# Mutating an antibody Fv against molybdopterin converting factor subunit 1

Target, from Sphingomonas sp.: MRLLYFGRLAEVAGSRGGEVAVPDGIATVAALRDWIDREQPELGAALAGSTVRVVIADAYAADDHPLAGVTEIAFIPPVSGG

Starting heavy and light chains, each numbered sequentially: VH: QVQLQQSGAELVKPGASVKLSCKASGYSITYDDMYWVKQRPGQGLEWIGEILPLINFTNFNEKFKSKATLTVDKSSSTAYMQLSSLTSEDSAVYYCTRYGDMEYWGQGTLVTVSA VL: DIQMTQSPASLSVSVGETVTITCRASENIDDYVAWYQQKQGKSPQLLVYADGKLHDGVPSRFSGSGSGTQYSLKINSLQSEDFGSYYCQHTYSPLITFGGGTKLEIK

Computed backbone of the complex, before any changes:
């Protein structure tokens, strides 16, 4: 699965992203945020904001969005005002 | 120095299409979200939609889904908005703005739709 | 859609006065509000964002406050360069909306 980080999130992640082996038990966007928080606490904290937006398959995705069949996820920080 | 330079004023007839440009300099347009805003004369700001060029993501205000098309030419660092089937309601100033950590606005493009 | 109701629509005030502009969101936006200034014939410029943070270069006489659905922009000791239009904007959800604007004119 490709994880992409935009804006300030890329600075926290140390890269704009790449291919990541996500464990099979991670079934939703919310579970993915929690898994990233466990693996990289600073990045997880940066992704925890309710206004960090997630794009899957050309649409914004909610936290309950399933990851089955998902190949790419983009994390977009809030507008500079947030 | 970050700058968004928009194309010049347009005088067009009803029913025509127009393509507005927004050239970015001082940063890479590919990695930032860009959105477009409409302002009719003497009126407020209306959000049209956004484009995130790296992943070809677009999202629109429902009012503009059939009116506006957003594209980016990454090699020229230029964003475009095409407005179709123009009416007098489309006469406005149109702004591009960089969406992200630092907000920058283009100078605006006046579109006048006149029979 | 989250609607932003801004008031007043216009104000006529003198230099040195204190001005408060209000914006009500149709639902909780959890402090994700921005405020813009627009001079006549110019593009909008960001003044205040998030929980009242000033954008770089904005004078401290500007301040934002509020919570939930009620937000305000305050301008202390108005200066001649502050006349123009002001807009609130929510950044809480993907469909961004602006308030209707407030025109600030010299009395």
């Amino acid at each position: 699965m490709r994880l992409l980080y935009f804006g300030r999130l890329a600075e926290v992640a140390g890269s704009r992203g790449g291919e990541v082996a996500v464990p099979d038990g991670i079934a939703t966007v919310a579970a993915l945020r929690d898994w990233i928080d466990r693996e990289q606490p600073e990045l997880g904290a940066a992704l925890a904001g309710s206004t960090v937006r997630v794009v899957i398959a050309d649409a914004y995705a909610a936290d309950d969005h399933p990851l089955a069949g998902v190949t790419e996820i983009a994390f977009i920080p809030p507008v500079s005002g947030g | 120095q970050v700058q968004l330079q928009q194309s010049g004023a347009e005088l067009v007839k009803p029913g025509a299409s127009v393509k507005l440009s927004c050239k970015a300099s001082g940063y890479s347009i590919t990695y930032d979200d860009m959105y477009w805003v409409k302002q009719r004369p003497g009126q407020g700001l209306e959000w049209i939609g956004e484009i995130l060029p790296l992943i070809n993501f677009t999202n629109f205000n429902e009012k503009f889904k059939s009116k506006a098309t957003l594209t980016v030419d990454k090699s020229s660092s230029t964003a475009y908005m095409q407005l179709s089937s123009l009416t007098s309601e489309d006469s406005a100033v149109y702004y591009c703005t960089r969406y992200g950590d630092m907000e920058y606005w283009g100078q605006g493009t006046l579109v006048t739709v006149s029979a | 859609d989250i609607q932003m109701t801004q008031s007043p629509a216009s104000l006529s005030v003198s230099v040195g006065e204190t001005v408060t502009i209000t914006c009500r969101a149709s639902e909780n936006i959890d402090d994700y509000v921005a405020w813009y200034q627009q001079k006549q014939g110019k593009s909008p410029q960001l003044l205040v964002y998030a929980d009242g943070k000033l954008h770089d270069g904005v004078p401290s006489r500007f301040s934002g406050s509020g919570s939930g659905t009620q937000y305000s922009l305050k301008i202390n000791s108005l200066q001649s360069e502050d006349f123009g239009s002001y807009y609130c904007q929510h950044t809480y959800s993907p469909l961004i909306t602006f308030g209707g604007g407030t025109k600030l004119e010299i009395k």

Nothing here is measured: all structures and binding effects are computed predictions.

## Variant 1: heavy Y99P and G100D

How do these mutations affect predicted recognition of the target?

Result: Recognition improves, and this variant becomes the parent. Heavy D100 adds a carboxylate where glycine has no side chain, forming a salt bridge and hydrogen bonds with target R8. Heavy P99 gives up tyrosine's hydrogen bond to target R53, but stays against target V79 and bonds to the target S80 backbone. Charge pairing plausibly helps, though neither mutation is tested alone.

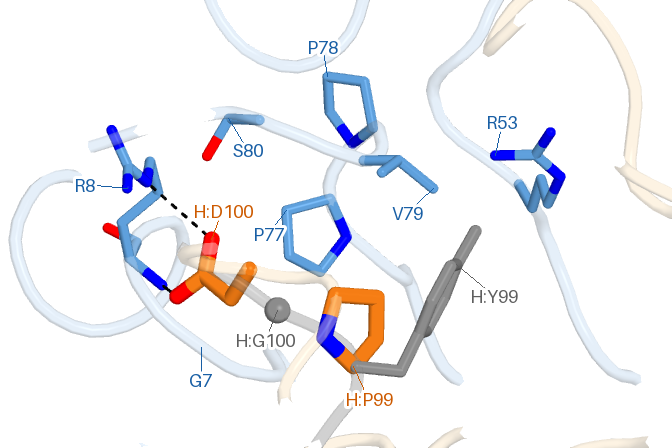
Heavy Y99P and G100D near target R8, R53, V79 and S80, with old side chains gray, new ones orange and target residues blue. Only one of the repeated predictions is pictured each time, with dashes for its possible hydrogen bonds; the text goes by what most predictions agree on, which may be fewer bonds.

## Variant 2: heavy Y35N and N56Y

Should this be considered a gain-of-binding variant?

Result: No, it is predicted to lose binding. In CDR-H1, heavy Y35 rests against target V79, which the smaller, polar asparagine hardly reaches. Heavy N56 only grazes target D58, and tyrosine there finds no lasting partner. Lost hydrophobic contact may contribute.

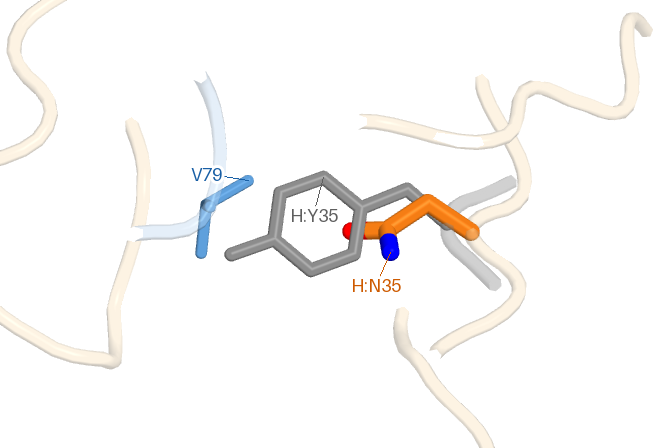
Heavy Y35N beside target V79.

## Variant 3: heavy D100Y and light T91S

What is the predicted binding consequence?

Result: Decline. Heavy Y100 lies against target P77 and V79 but loses aspartate's salt bridge and hydrogen bonds to target R8. Light S91 keeps threonine's contact with target V79. The new ring contacts seem a poor exchange for the polar ones.

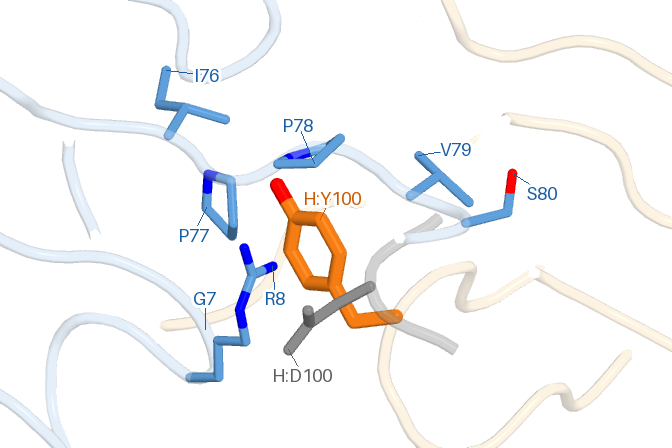
Heavy D100Y near target R8, P77 and V79.

## Variant 4: heavy D33Y and Y35F

Does this variant enhance binding?

Result: No, it reduces predicted binding. Heavy D33 only skims the target, whereas tyrosine meets target I76 and P77 and hydrogen-bonds to target R53. Heavy F35 still touches target V79. These richer contacts do not explain the decline.

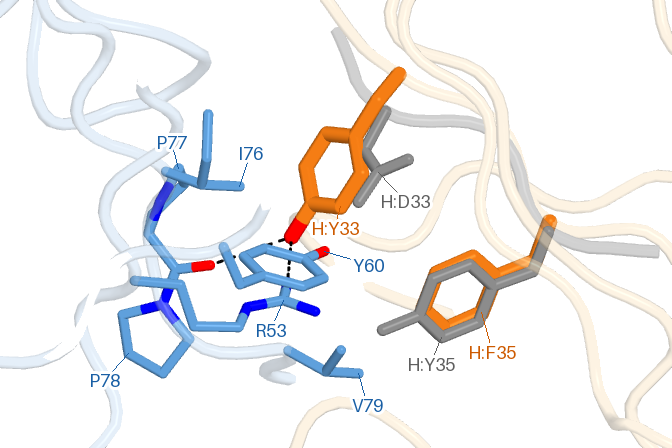
Heavy D33Y and Y35F near target R53, I76, P77 and V79.

## Variant 5: heavy L54V

What does this mutation do to predicted recognition?

Result: Recognition suffers greatly. Valine still touches target F6, but neighbouring heavy I55 loses that ring, and hydrogen bonds from heavy Y31 and D100 to the target G7 and R8 backbone disappear. Leucine's extra reach probably helps seat CDR-H2 and the nearby loops.

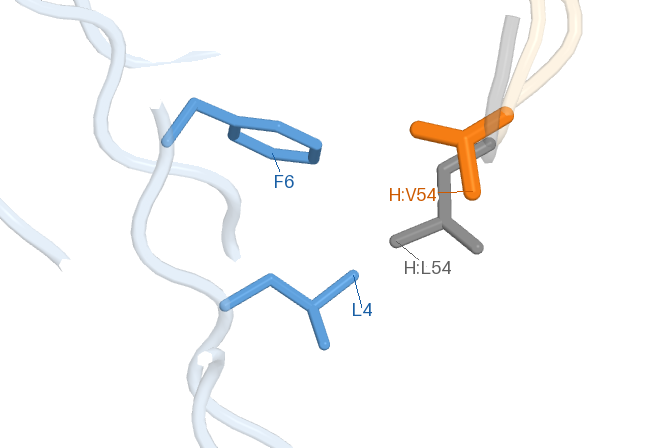
Heavy L54V beside target L4 and F6.

## Variant 6: heavy Y31M and light Y49G

Is this a gain-of-binding variant?

Result: No, predicted binding falls sharply. Heavy M31 preserves tyrosine's contacts with target G7 and R16. In the light framework, glycine removes the ring lying against target G81 and only brushes target S80. Losing this support for the target's tail is a plausible, though unisolated, cause.

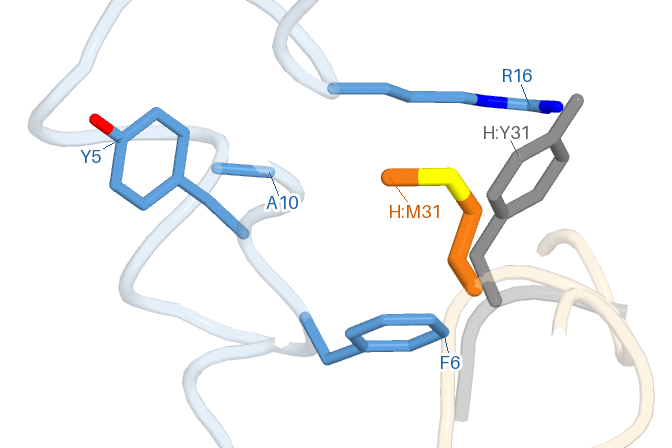
Heavy Y31M near target F6 and R16.

## Variant 7: heavy P99L and light P94L

Which word describes the predicted binding consequence?

Result: Decline. Each leucine retains proline's partners: target V79 and S80 for heavy 99, target R53 and Y60 for light 94. Salt bridges to target R53 appear elsewhere, but hydrogen bonds to the target G7 and R8 backbone go. The prolines may help by restraining their loops.

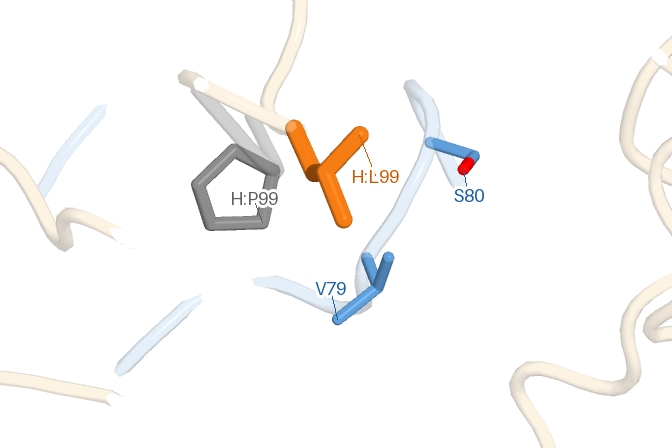
Heavy P99L beside target V79 and S80.

## Variant 8: light I96F

Does this mutation enhance binding?

Result: No, predicted binding is about the same, so the parent stays. Isoleucine scarcely reaches target V79, while the larger phenylalanine meets both it and target R53. However, heavy P99 loses target V79 and heavy M102 loses its backbone bond to target S80, so gains and losses may cancel.

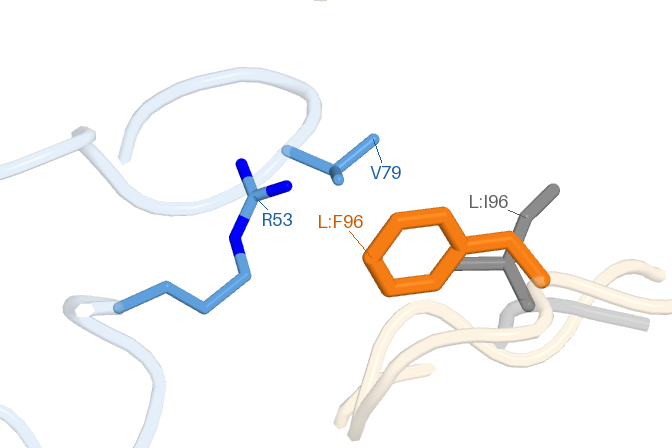
Light I96F beside target R53 and V79.

## Variant 9: heavy Y31D and D101L

How does predicted recognition respond to these mutations?

Result: Recognition suffers. Heavy D31 gains a salt bridge to target R16 but loses the backbone bond to target G7. Heavy L101 touches target S80, yet its nonpolar side chain cannot replace aspartate's hydrogen bond to the target G82 backbone. The new charge pair apparently fails to cover the losses.

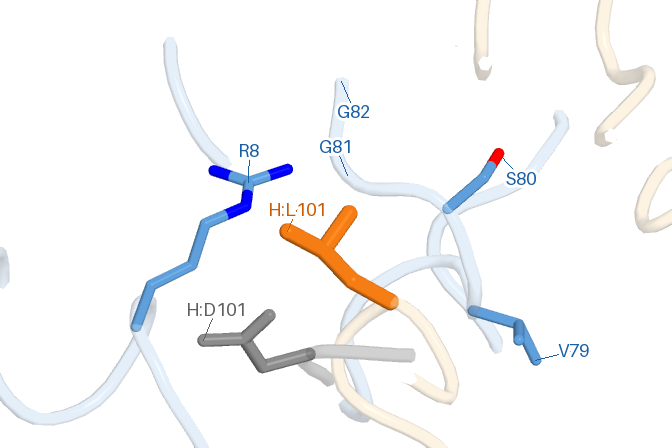
Heavy D101L near target S80, G81 and G82.

## Variant 10: heavy D33W and D100T

Does this count as a gain-of-binding variant?

Result: No, it is predicted to lose binding. Heavy W33 reaches target I76 and V79, where aspartate makes little contact, but uncharged heavy T100 loses target R8 and only grazes target S80. The binder shifts on the target. Either the added bulk or the lost charge could be responsible.

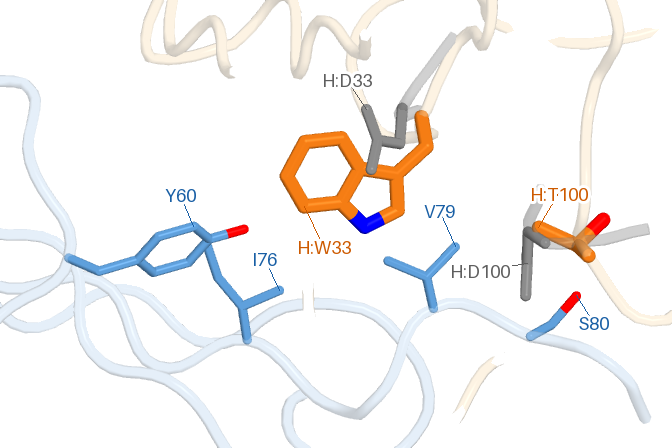
Heavy D33W and D100T near target I76, V79 and S80, with the old binder overlaid on the new pose.

## Variant 11: heavy Y31R and F57L

What happens to predicted binding?

Result: Decline. Heavy R31 puts a positive charge beside target R16 and loses the backbone bond to target G7. Heavy L57 keeps target V55 and Y60 but, lacking phenylalanine's broad ring, misses target D58 and A59. The binder also moves. Repulsion and reduced coverage may both contribute.

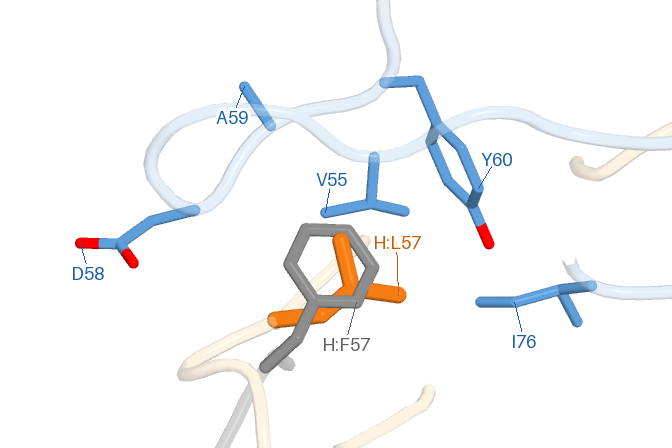
Heavy F57L near target V55, D58, A59 and Y60.

## Variant 12: light Y92N

Does this variant bind the target better?

Result: Yes, it enhances predicted binding and becomes the parent. In CDR-L3, tyrosine only skims target S50, T51 and R53, whereas asparagine settles against target T51. Heavy D33 and E50 gain salt bridges to target R53. The compact, polar residue probably fits this polar patch better; the bridges alone are unlikely to explain it, since they also form in variants 7 and 8.

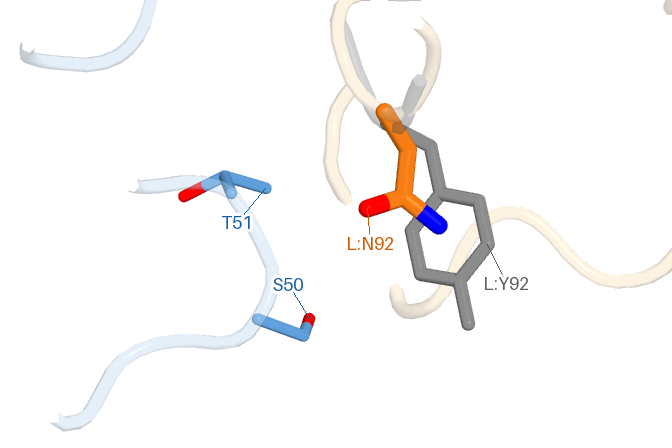
Light Y92N beside target S50 and T51.

## Variant 13: heavy L52I and E103V

What is the effect of these mutations on predicted recognition?

Result: Recognition suffers badly. Heavy I52 keeps leucine's contacts with target F6 and I76, and neither residue at heavy 103 holds the target steadily. Elsewhere, heavy L54 loses target L4, and backbone bonds to target G7 and S80 vanish. Branching close to the backbone, introduced at both positions, may disturb the loops.

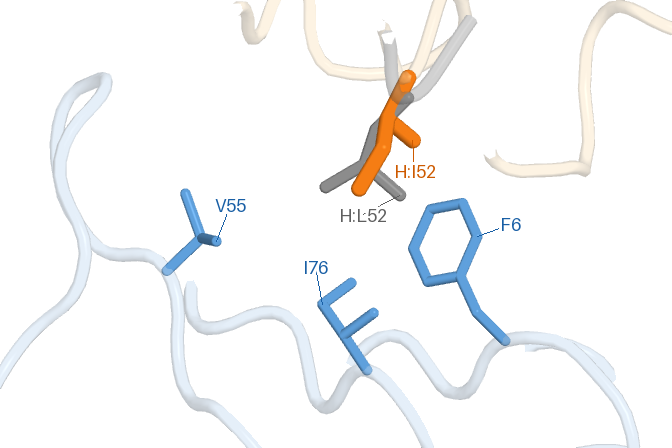
Heavy L52I near target F6, V55 and I76.

## Variant 14: heavy S28D and light P94M

Should this variant be classed as gaining binding?

Result: No, it loses predicted binding. Heavy D28, like serine, merely brushes target R16, and light M94 keeps proline's contact with target Y60. Light H55 loses its hold on target G81. Contacts at the mutated positions do not explain the outcome.

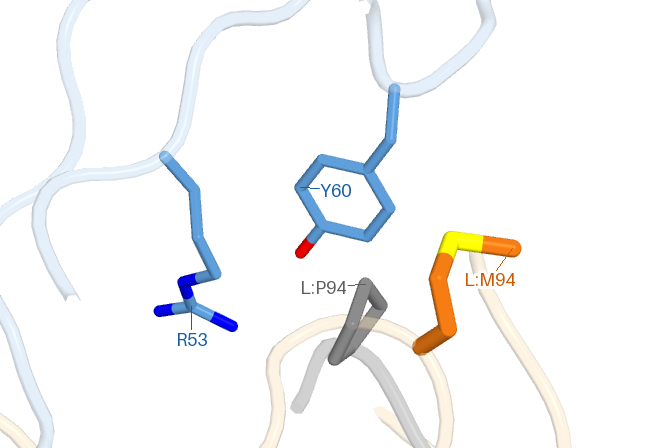
Light P94M near target R53 and Y60.

## Variant 15: light P94M and L95P

What verdict sums up the predicted effect on binding?

Result: Decline. Light M94 touches target R53 as well as Y60, while light 95 has no stable contact before or after. Hydrogen bonds to the target S80 and G81 backbone are lost. Moving the proline along by one position may reshape CDR-L3 unfavorably.

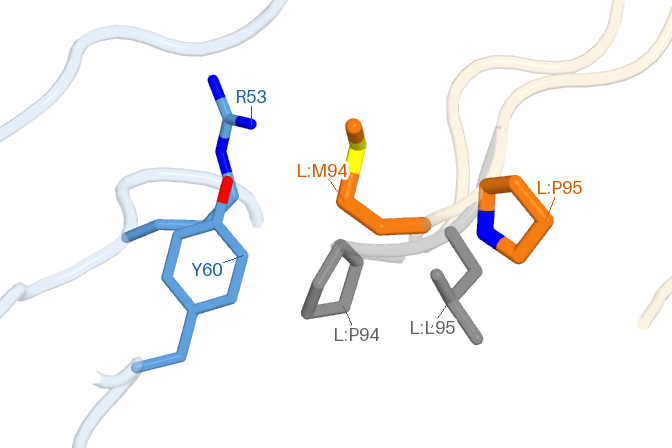
Light P94M and L95P near target R53 and Y60.

## Variant 16: heavy S28D and light H55N

Do these mutations enhance binding?

Result: Yes, they enhance predicted binding and are kept. In CDR-L2, asparagine trades histidine's contact and hydrogen bond with target G81 for a bond to the target G82 backbone. Heavy 28 goes from grazing target R16 to no lasting contact. CDR-H3 also resettles, with heavy D101 meeting target G7 and R8 as heavy D100 loosens its hold on the latter. Light N55 is the likelier contributor, but is not tested alone.

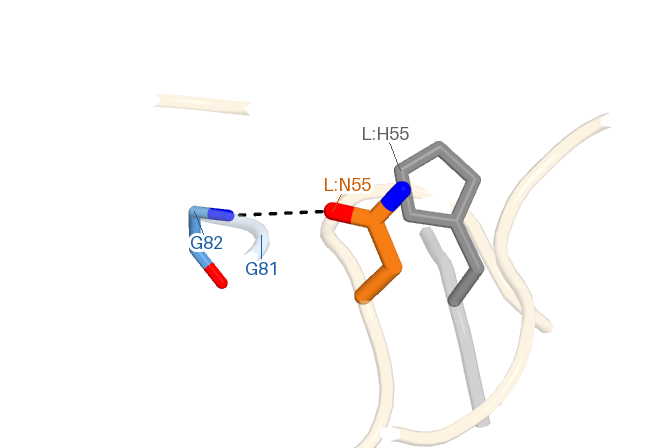
Light H55N beside target G81 and G82.

## What this target wants from a binder

Variant 16 is the best design overall, with a confidently modelled interface and far better predicted binding than the start. It carries heavy S28D, Y99P and G100D, and light Y92N and H55N.

Final sequence: VH: QVQLQQSGAELVKPGASVKLSCKASGYDITYDDMYWVKQRPGQGLEWIGEILPLINFTNFNEKFKSKATLTVDKSSSTAYMQLSSLTSEDSAVYYCTRPDDMEYWGQGTLVTVSA VL: DIQMTQSPASLSVSVGETVTITCRASENIDDYVAWYQQKQGKSPQLLVYADGKLNDGVPSRFSGSGSGTQYSLKINSLQSEDFGSYYCQHTNSPLITFGGGTKLEIK

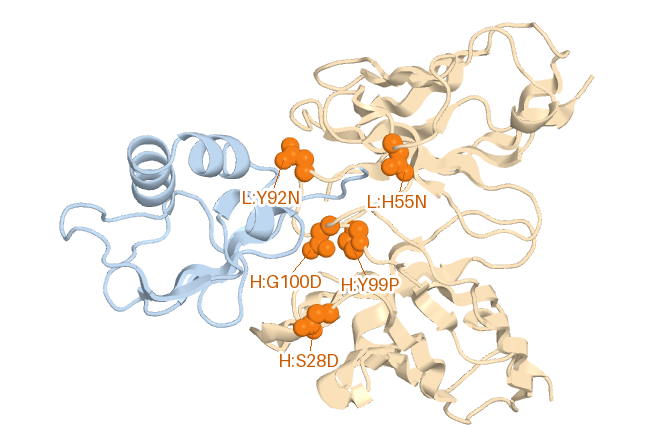
The final complex, with the target pale blue, the binder pale orange and side chains that differ from the start as orange spheres.

The predictions favor a hydrophobic CDR-H2: leucines at heavy 52 and 54 against target L4, F6 and I76, with heavy I55 on target V55 and the heavy F57 ring spanning target V55 and D58 to Y60. Heavy Y31 lies against target R16 and bonds to the target G7 backbone.

They also favor acidic residues at heavy 33 and 50 for target R53, and aspartates at heavy 100 and 101 beside target G7 and R8, although the final model lacks the earlier salt bridge there. The target's tail, V79 to G82, is held by heavy P99, the CDR-H3 backbone, the light Y49 ring and polar light N55. Compact light N92 suits target T51, and light P94 suits target Y60.

The predictions argue most directly against shortening heavy L54 to valine. Paired mutations also caution against removing the light Y49 ring, combining heavy L52I with E103V, replacing light P94 or heavy D100, putting large aromatics at heavy 33, and placing positive charge beside target R16. Extra local contacts tend not to pay when backbone hydrogen bonds are lost elsewhere.